The binder covered a helical face of region 4 of Sigma-70 from Thomasclavelia, a surface where acidic and basic side chains lie beside patches of aliphatic and aromatic ones.

Target sequence: MDYNERVQYLKSYRDKLDQLTYVDGQIMGIKAISYGPALGTRQSIEQLYAKKEAIFNEMEKIEHTIDTLKNIQERLVLKYAYIHLMQYDEIAKKMGFSERNVYRYRRNAINNLEI

Starting binder, 74 residues: DDDDSNDTVPELEAQLKALKAQMEEAAKNDPKRLKKLQKRLRRIARRAAKHAGSPEGMDLELFVPAVMRRFMTQ

The predicted pose of the binder on its target:
């Protein structure tokens, strides 16, 4: 997997968070209006809960991939940037680094990922 | 449950990993136990936050929101 493919893999975490929000909206919408067709709607809700579980499992695979990095600063930078979606100036302040140093750890972390 | 505990980062990490496994099992069909475990997770989260001044404590603290996202929003 090349560098850009690794970046897209990490960025997919946010896409999965968005998918969770969409699925939650579908579940809440069905619960708000579901009375007469409850049996069919109930099966649809079960499929939606199964989809949530699959999304969580995919998110946890990404988290685990980051957690296999041996360098703690590399792990922290990737978690702050891609799991917690922090701005790089905020990450720098949180870690006590320059922004330049944060980008250096990010680059090294992405190159060290084992996907 | 002692909120004044001075558990170390490795001890809290082990507790969080064990708690996550228990919550995974309870989420299947034991909602009463899951609620008890959610309360315990909140207490451990407060203890983990005390360690946020070190890289190891920061890493520990970042584990907590992932577990909460999965098990605290039922």
């Amino acid at each position: 997997m090349d560098y850009n493919e690794r970046v897209q893999y990490l960025k997919s975490y946010r896409d999965k968070l968005d998918q969770l929000t969409y699925v939650d909206g579908q579940i809440m919408g069905i619960k708000a209006i579901s009375y007469g067709p409850a049996l069919g709607t109930r099966q649809s809700i079960e499929q939606l809960y199964a989809k949530k579980e699959a999304i969580f499992n995919e998110m946890e695979k990404i988290e685990h991939t980051i957690d296999t990095l041996k360098n703690i600063q590399e792990r922290l930078v990737l978690k702050y940037a891609y799991i917690h979606l922090m701005q790089y100036d905020e990450i720098a302040k949180k870690m006590g680094f320059s922004e330049r140093n944060v980008y250096r750890y990010r680059r090294n972390a992405i190159n060290n990922l084992e996907i | 449950d002692d909120d004044d505990s001075n558990d170390t980062v490795p001890e809290l990490e082990a507790q969080l990993k064990a708690l996550k496994a228990q919550m995974e099992e309870a989420a299947k069909n034991d909602p009463k136990r899951l609620k008890k475990l959610q309360k315990r997770l909140r207490r451990i989260a407060r203890r983990a936050a005390k360690h946020a001044g070190s890289p190891e404590g920061m890493d520990l603290e970042l584990f907590v929101p992932a577990v909460m996202r999965r098990f605290m929003t039922q």

All structures and outcomes here reflect a computational model's picture of the interface, with nothing measured at the bench. The binder made most of its contacts through its third helix, where the changes sat unless I say otherwise. Each step was built on the best design so far and compared with it.

Step 1 combined L62T, R69W and R70Y. Binder L62 had rested against target K79, Y80 and H84. R69 had hydrogen-bonded to target Y13 and touched L17 and F56, while R70 had touched F56 and formed salt bridges with E53 and E60. Interaction was predicted to be strongly disfavoured. No reliable pose emerged, perhaps because hydrophobic packing and charge pairing were disturbed together.

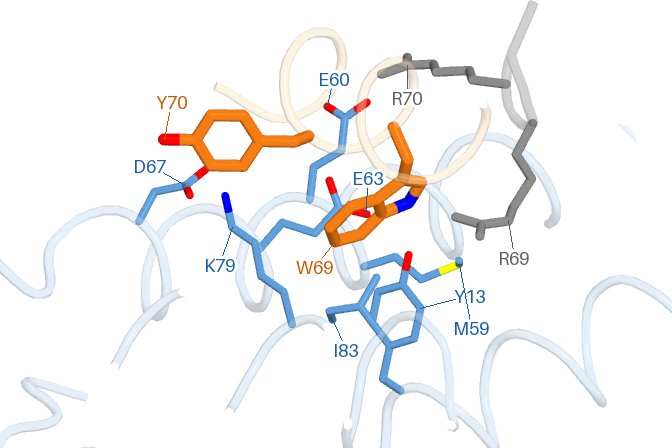
R69W and R70Y overlaid on the earlier pose near target Y13, E60 and E63, with old side chains gray, new ones orange and target residues blue. These views use one predicted model apiece and draw its polar contacts as dashes; the text counts only contacts that most of the models share.

Step 2 made P55D and M58Y, at positions that had touched target I72 and L76 respectively. This binder was expected to bind far less tightly. Its placement was uncertain, but a carboxylate and a rigid ring may have fitted that aliphatic patch poorly.

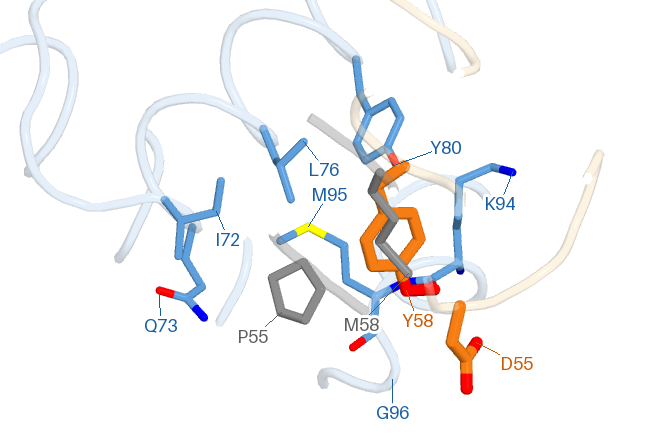
P55D and M58Y with target I72, L76 and Y80.

Step 3, A66I, enlarged an alanine that had only grazed target E63. The modelled binder held on much more loosely and found no dependable pose. Isoleucine was plausibly too bulky so close to the target.

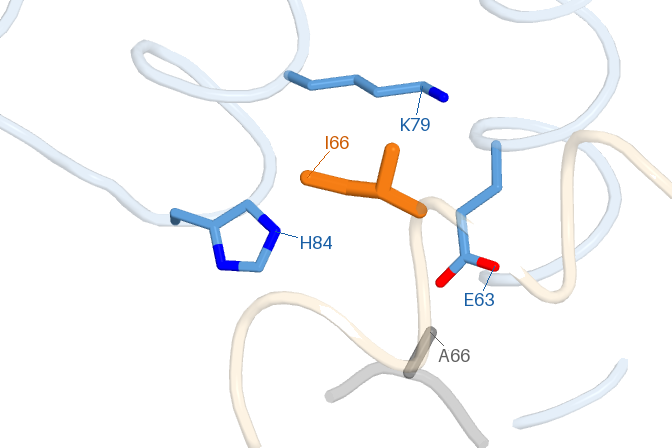
A66I overlaid on the earlier pose beside target E63, K79 and H84.

Step 4 joined E24L, in the first helix near like-charged target E60, with L62V and R69G, at the contacts around target Y80 and Y13. The predicted complex was far weaker, with no clear geometry. Shortening two interface side chains probably cost more than any relief of repulsion returned.

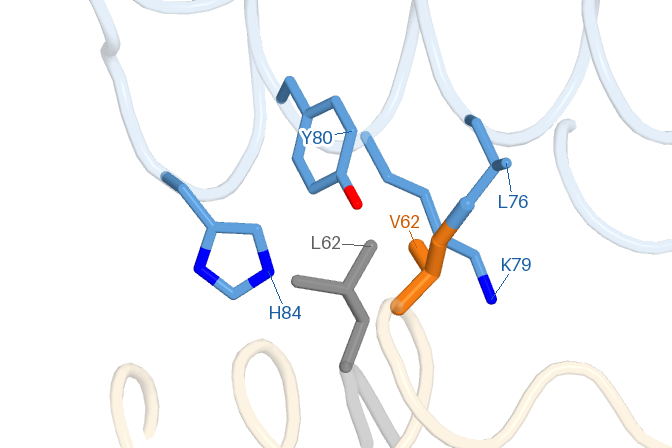
L62V with target L76, K79, Y80 and H84.

Step 5 introduced E56R, M58I and R69Y, replacing residues that had met target I72, L76 and the Y13 patch respectively. Computed recognition was much poorer. Without a trustworthy pose, no contact explained the loss.

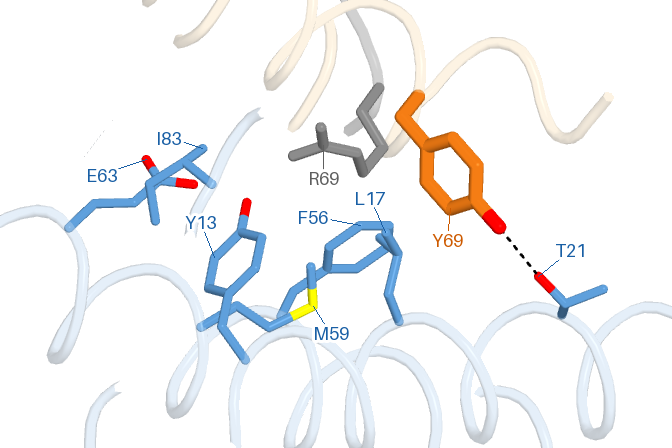
R69Y with target Y13, L17 and F56.

Step 6 tried K20R, at a first-helix salt bridge to target E60, and A66S, beside target E63. Binding dropped sharply, per the model. The pose was unresolved, leaving it unclear why two such mild changes cost so much.

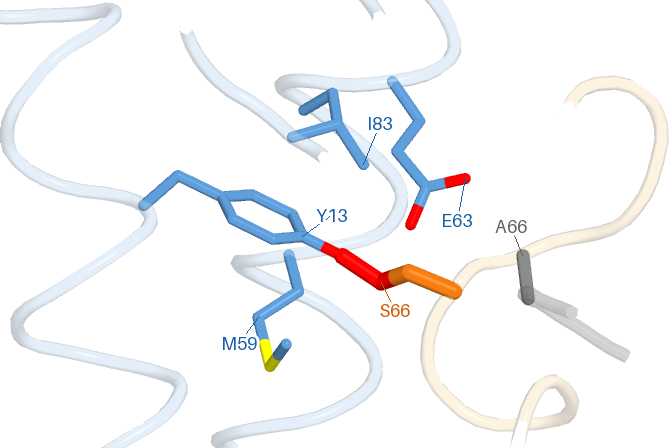
A66S with target Y13, M59, E63 and I83.

Step 7 combined E56V, L62Q and A66L, where the old residues had met target I72, the Y80 patch and, lightly, E63. Interaction was predicted to be heavily disfavoured, and no settled arrangement appeared. Polarity at binder position 62 or bulk at 66 could have contributed.

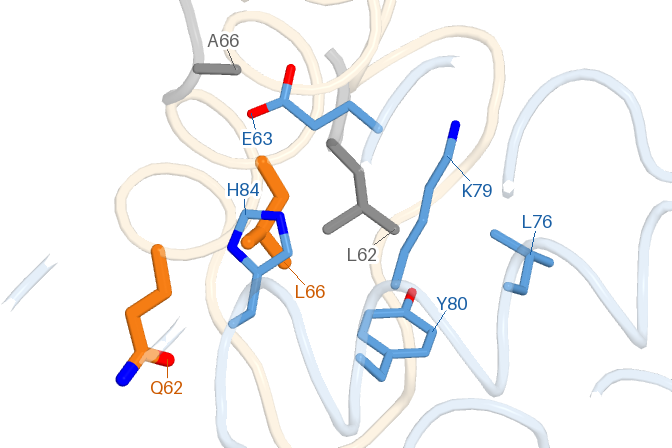
L62Q and A66L overlaid on the earlier pose near target E63, Y80 and H84.

Step 8, D59E, lengthened an acid that had bridged to target R75 and K79 while lying near like-charged D67. This binder was expected to bind far more tightly, and it became the best design so far. Glutamate kept both salt bridges, remained near D67 and added packing against K79. Its extra methylene probably let it reach the basic pair more comfortably.

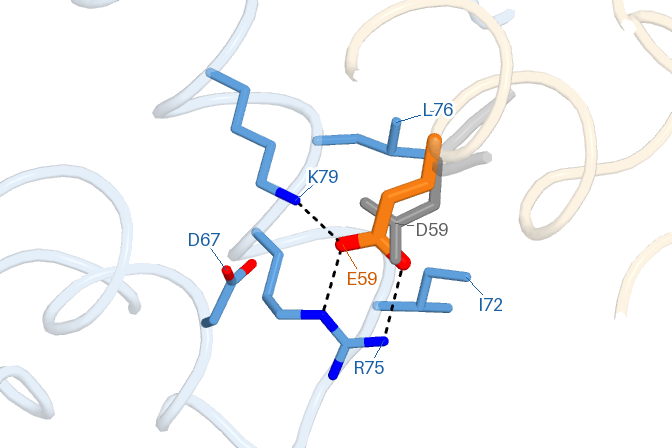
D59E with target D67, R75 and K79.

Step 9 made E56Q and E59Q, neutralising the acid against target I72 and the one bridging R75 and K79. The modelled hold was much looser. Q56 still touched I72, but Q59 made only a hydrogen bond to R75, and binder L62 lost a backbone hydrogen bond to target H84. The missing salt bridges were the likeliest cause, although neither change was tested alone.

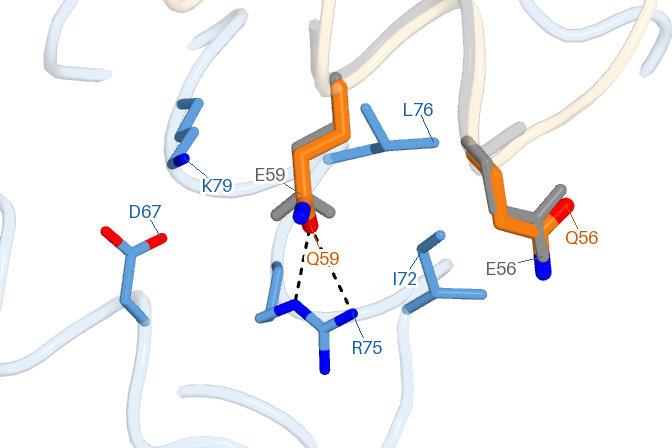
E56Q and E59Q with target I72, R75 and K79.

Step 10 combined L62S and R69M, at the target's Y80 and Y13 patches, with Q74Y, at a terminal residue that had brushed target K52. The predicted complex bound less tightly. S62 kept only the backbone bond to H84, M69 touched only L17, and Y74 found no lasting partner. Binder E59 also shifted its packing from target K79 to I72. Thinner packing and the lost Y13 hydrogen bond probably mattered.

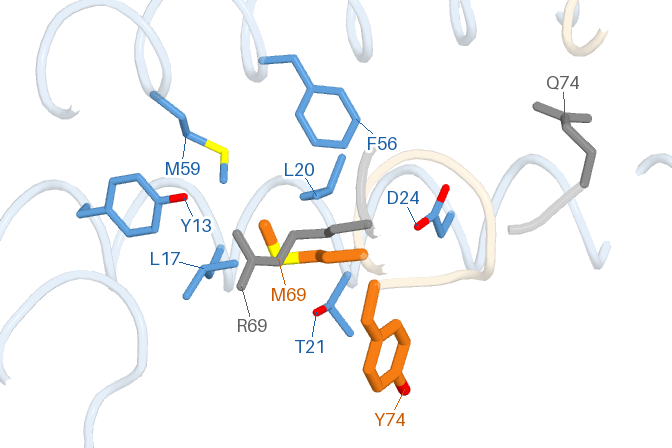
R69M and Q74Y with target Y13, L17 and F56.

Step 11, E59Y, put a ring in place of the acid paired with target R75 and K79. Computed recognition was far poorer. Tyrosine hydrogen-bonded to target D67 and lay against I72, R75, L76 and K79, while binder M58 gained target Y80, K94 and M95. Broader contact apparently could not replace the salt bridges.

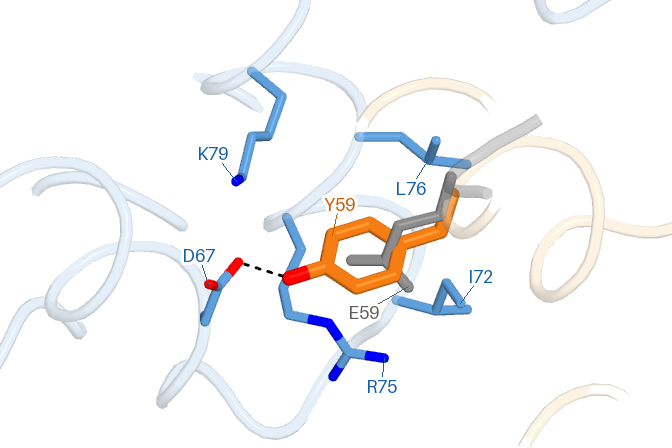
E59Y with target D67, I72, R75 and K79.

Step 12 tried P55K, at the proline resting on target I72. Binding fell, according to the model. Lysine touched both I72 and L76, and binder M58 again gained target Y80, K94 and M95, so the contacts did not explain the decline.

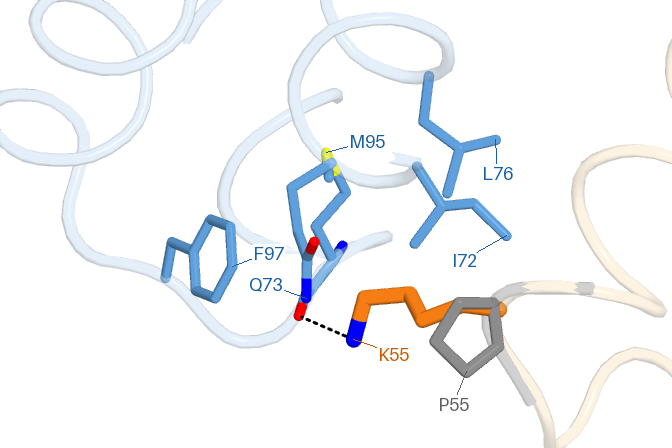
P55K with target I72, Q73 and L76.

Step 13 brought together E56R, L62Q and R70L, at residues that had met target I72, the Y80 patch, and E53, F56 and E60 respectively. Interaction was predicted to be greatly disfavoured. No convincing pose formed, possibly because a hydrophobic contact had turned polar while a charged one had turned hydrophobic.

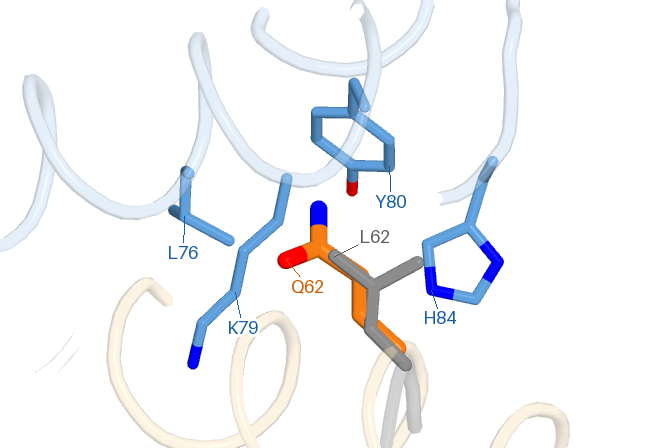
L62Q overlaid on the earlier pose near target K79, Y80 and H84.

Step 14 paired E61D, shortening an acid that had bridged to target K94, with A66G, trimming the alanine near target E63. This binder was expected to bind more tightly, and both changes were carried forward alongside E59. Neither new residue kept a steady target contact, and binder L62 stopped touching target K79, so the contacts left the gain unexplained.

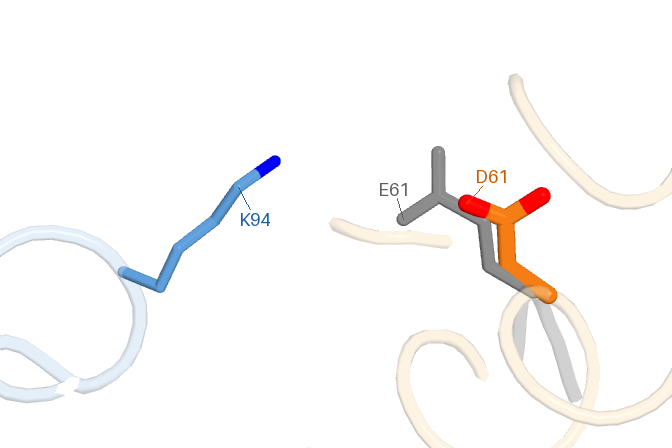
E61D with target K94.

Step 15 made R33K in the second helix and T73R in the tail, neither site in steady contact, plus E59D at the bridges to target R75 and K79. The modelled binder held on far more loosely and could not be placed reliably. The shorter acid was the main suspect, given step 8.

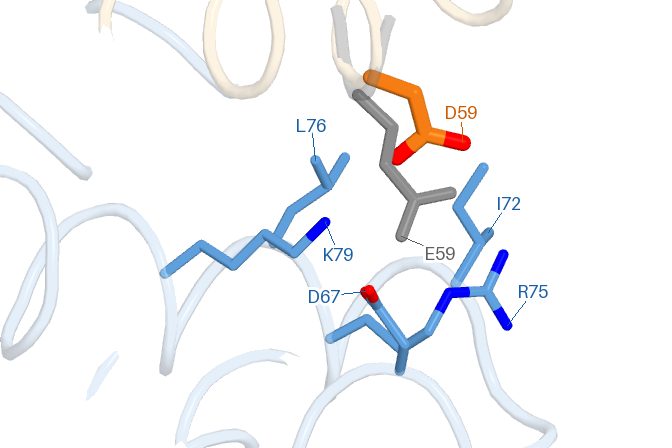
E59D with target D67, R75 and K79.

Step 16 combined P55I, E59A and L62H, whose predecessors had contacted target I72, the R75/K79 pair, and Y80 and H84 respectively. The predicted complex was much weaker and its geometry uncertain. Alanine could form no salt bridge, though the other changes may also have hurt.

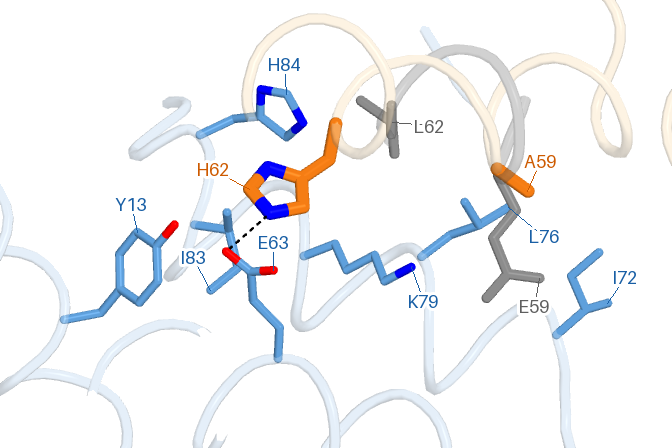
L62H and E59A with target L76, K79 and H84.

Step 17 made D61E, P65E and G66T. Of the old residues, only P65 had a steady contact, with target H84. Computed recognition improved, and all three changes were kept. E61 had no steady partner, E65 grazed H84, and T66 lightly met target E63, I83 and H84. Binder M58 gained target Y80 and M95, while R69 left F56 and hydrogen-bonded to the backbone of I83. A small resettling of the helix may have helped, but no single change could be credited.

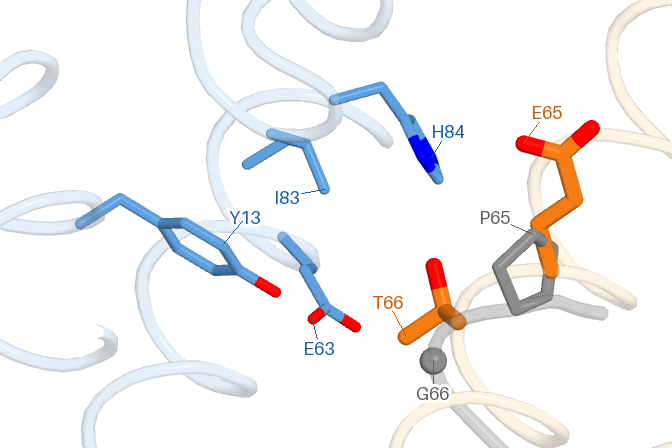
P65E and G66T with target E63, I83 and H84.

That variant ranked best overall, far above the start in the predictions and with a confidently modelled interface. Its net changes were D59E, P65E and A66T, since position 61 had returned to glutamate.

Best sequence: DDDDSNDTVPELEAQLKALKAQMEEAAKNDPKRLKKLQKRLRRIARRAAKHAGSPEGMELELFVETVMRRFMTQ

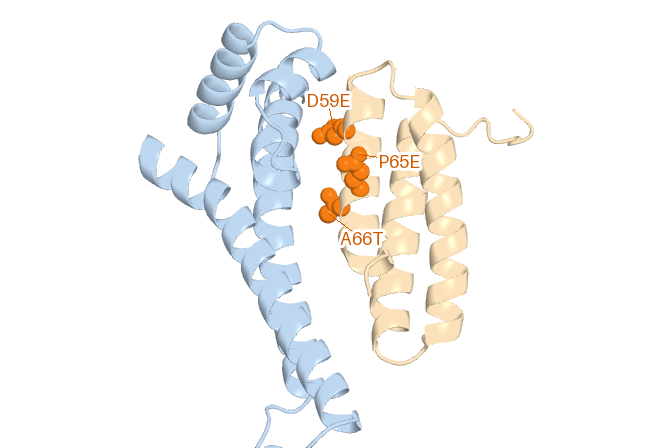
The whole final complex, with the target pale blue, the binder pale orange and side chains that differ from the start as orange spheres.

For this target, the predictions most clearly favoured glutamate at binder position 59, facing target R75 and K79. Both charge and reach appeared to matter, since aspartate and tyrosine each fared far worse in single-change comparisons.

Around it, they favoured nonpolar side chains: P55 against target I72, M58 against L76, Y80 and M95, and L62 against Y80 and H84. Further along, they favoured R69 for hydrogen bonds to target Y13 and the I83 backbone, and basic R70 and K20 opposite target E60. Apart from P55, these were only changed in combination, so their individual importance was less certain.

At binder position 66, alanine, glycine and threonine all appeared in leading designs, though serine alongside K20R fared badly. The predictions argued against large aliphatic residues there, lysine at 55, smaller or polar replacements for L62, and trading the salt bridges at 59 for a larger contact area.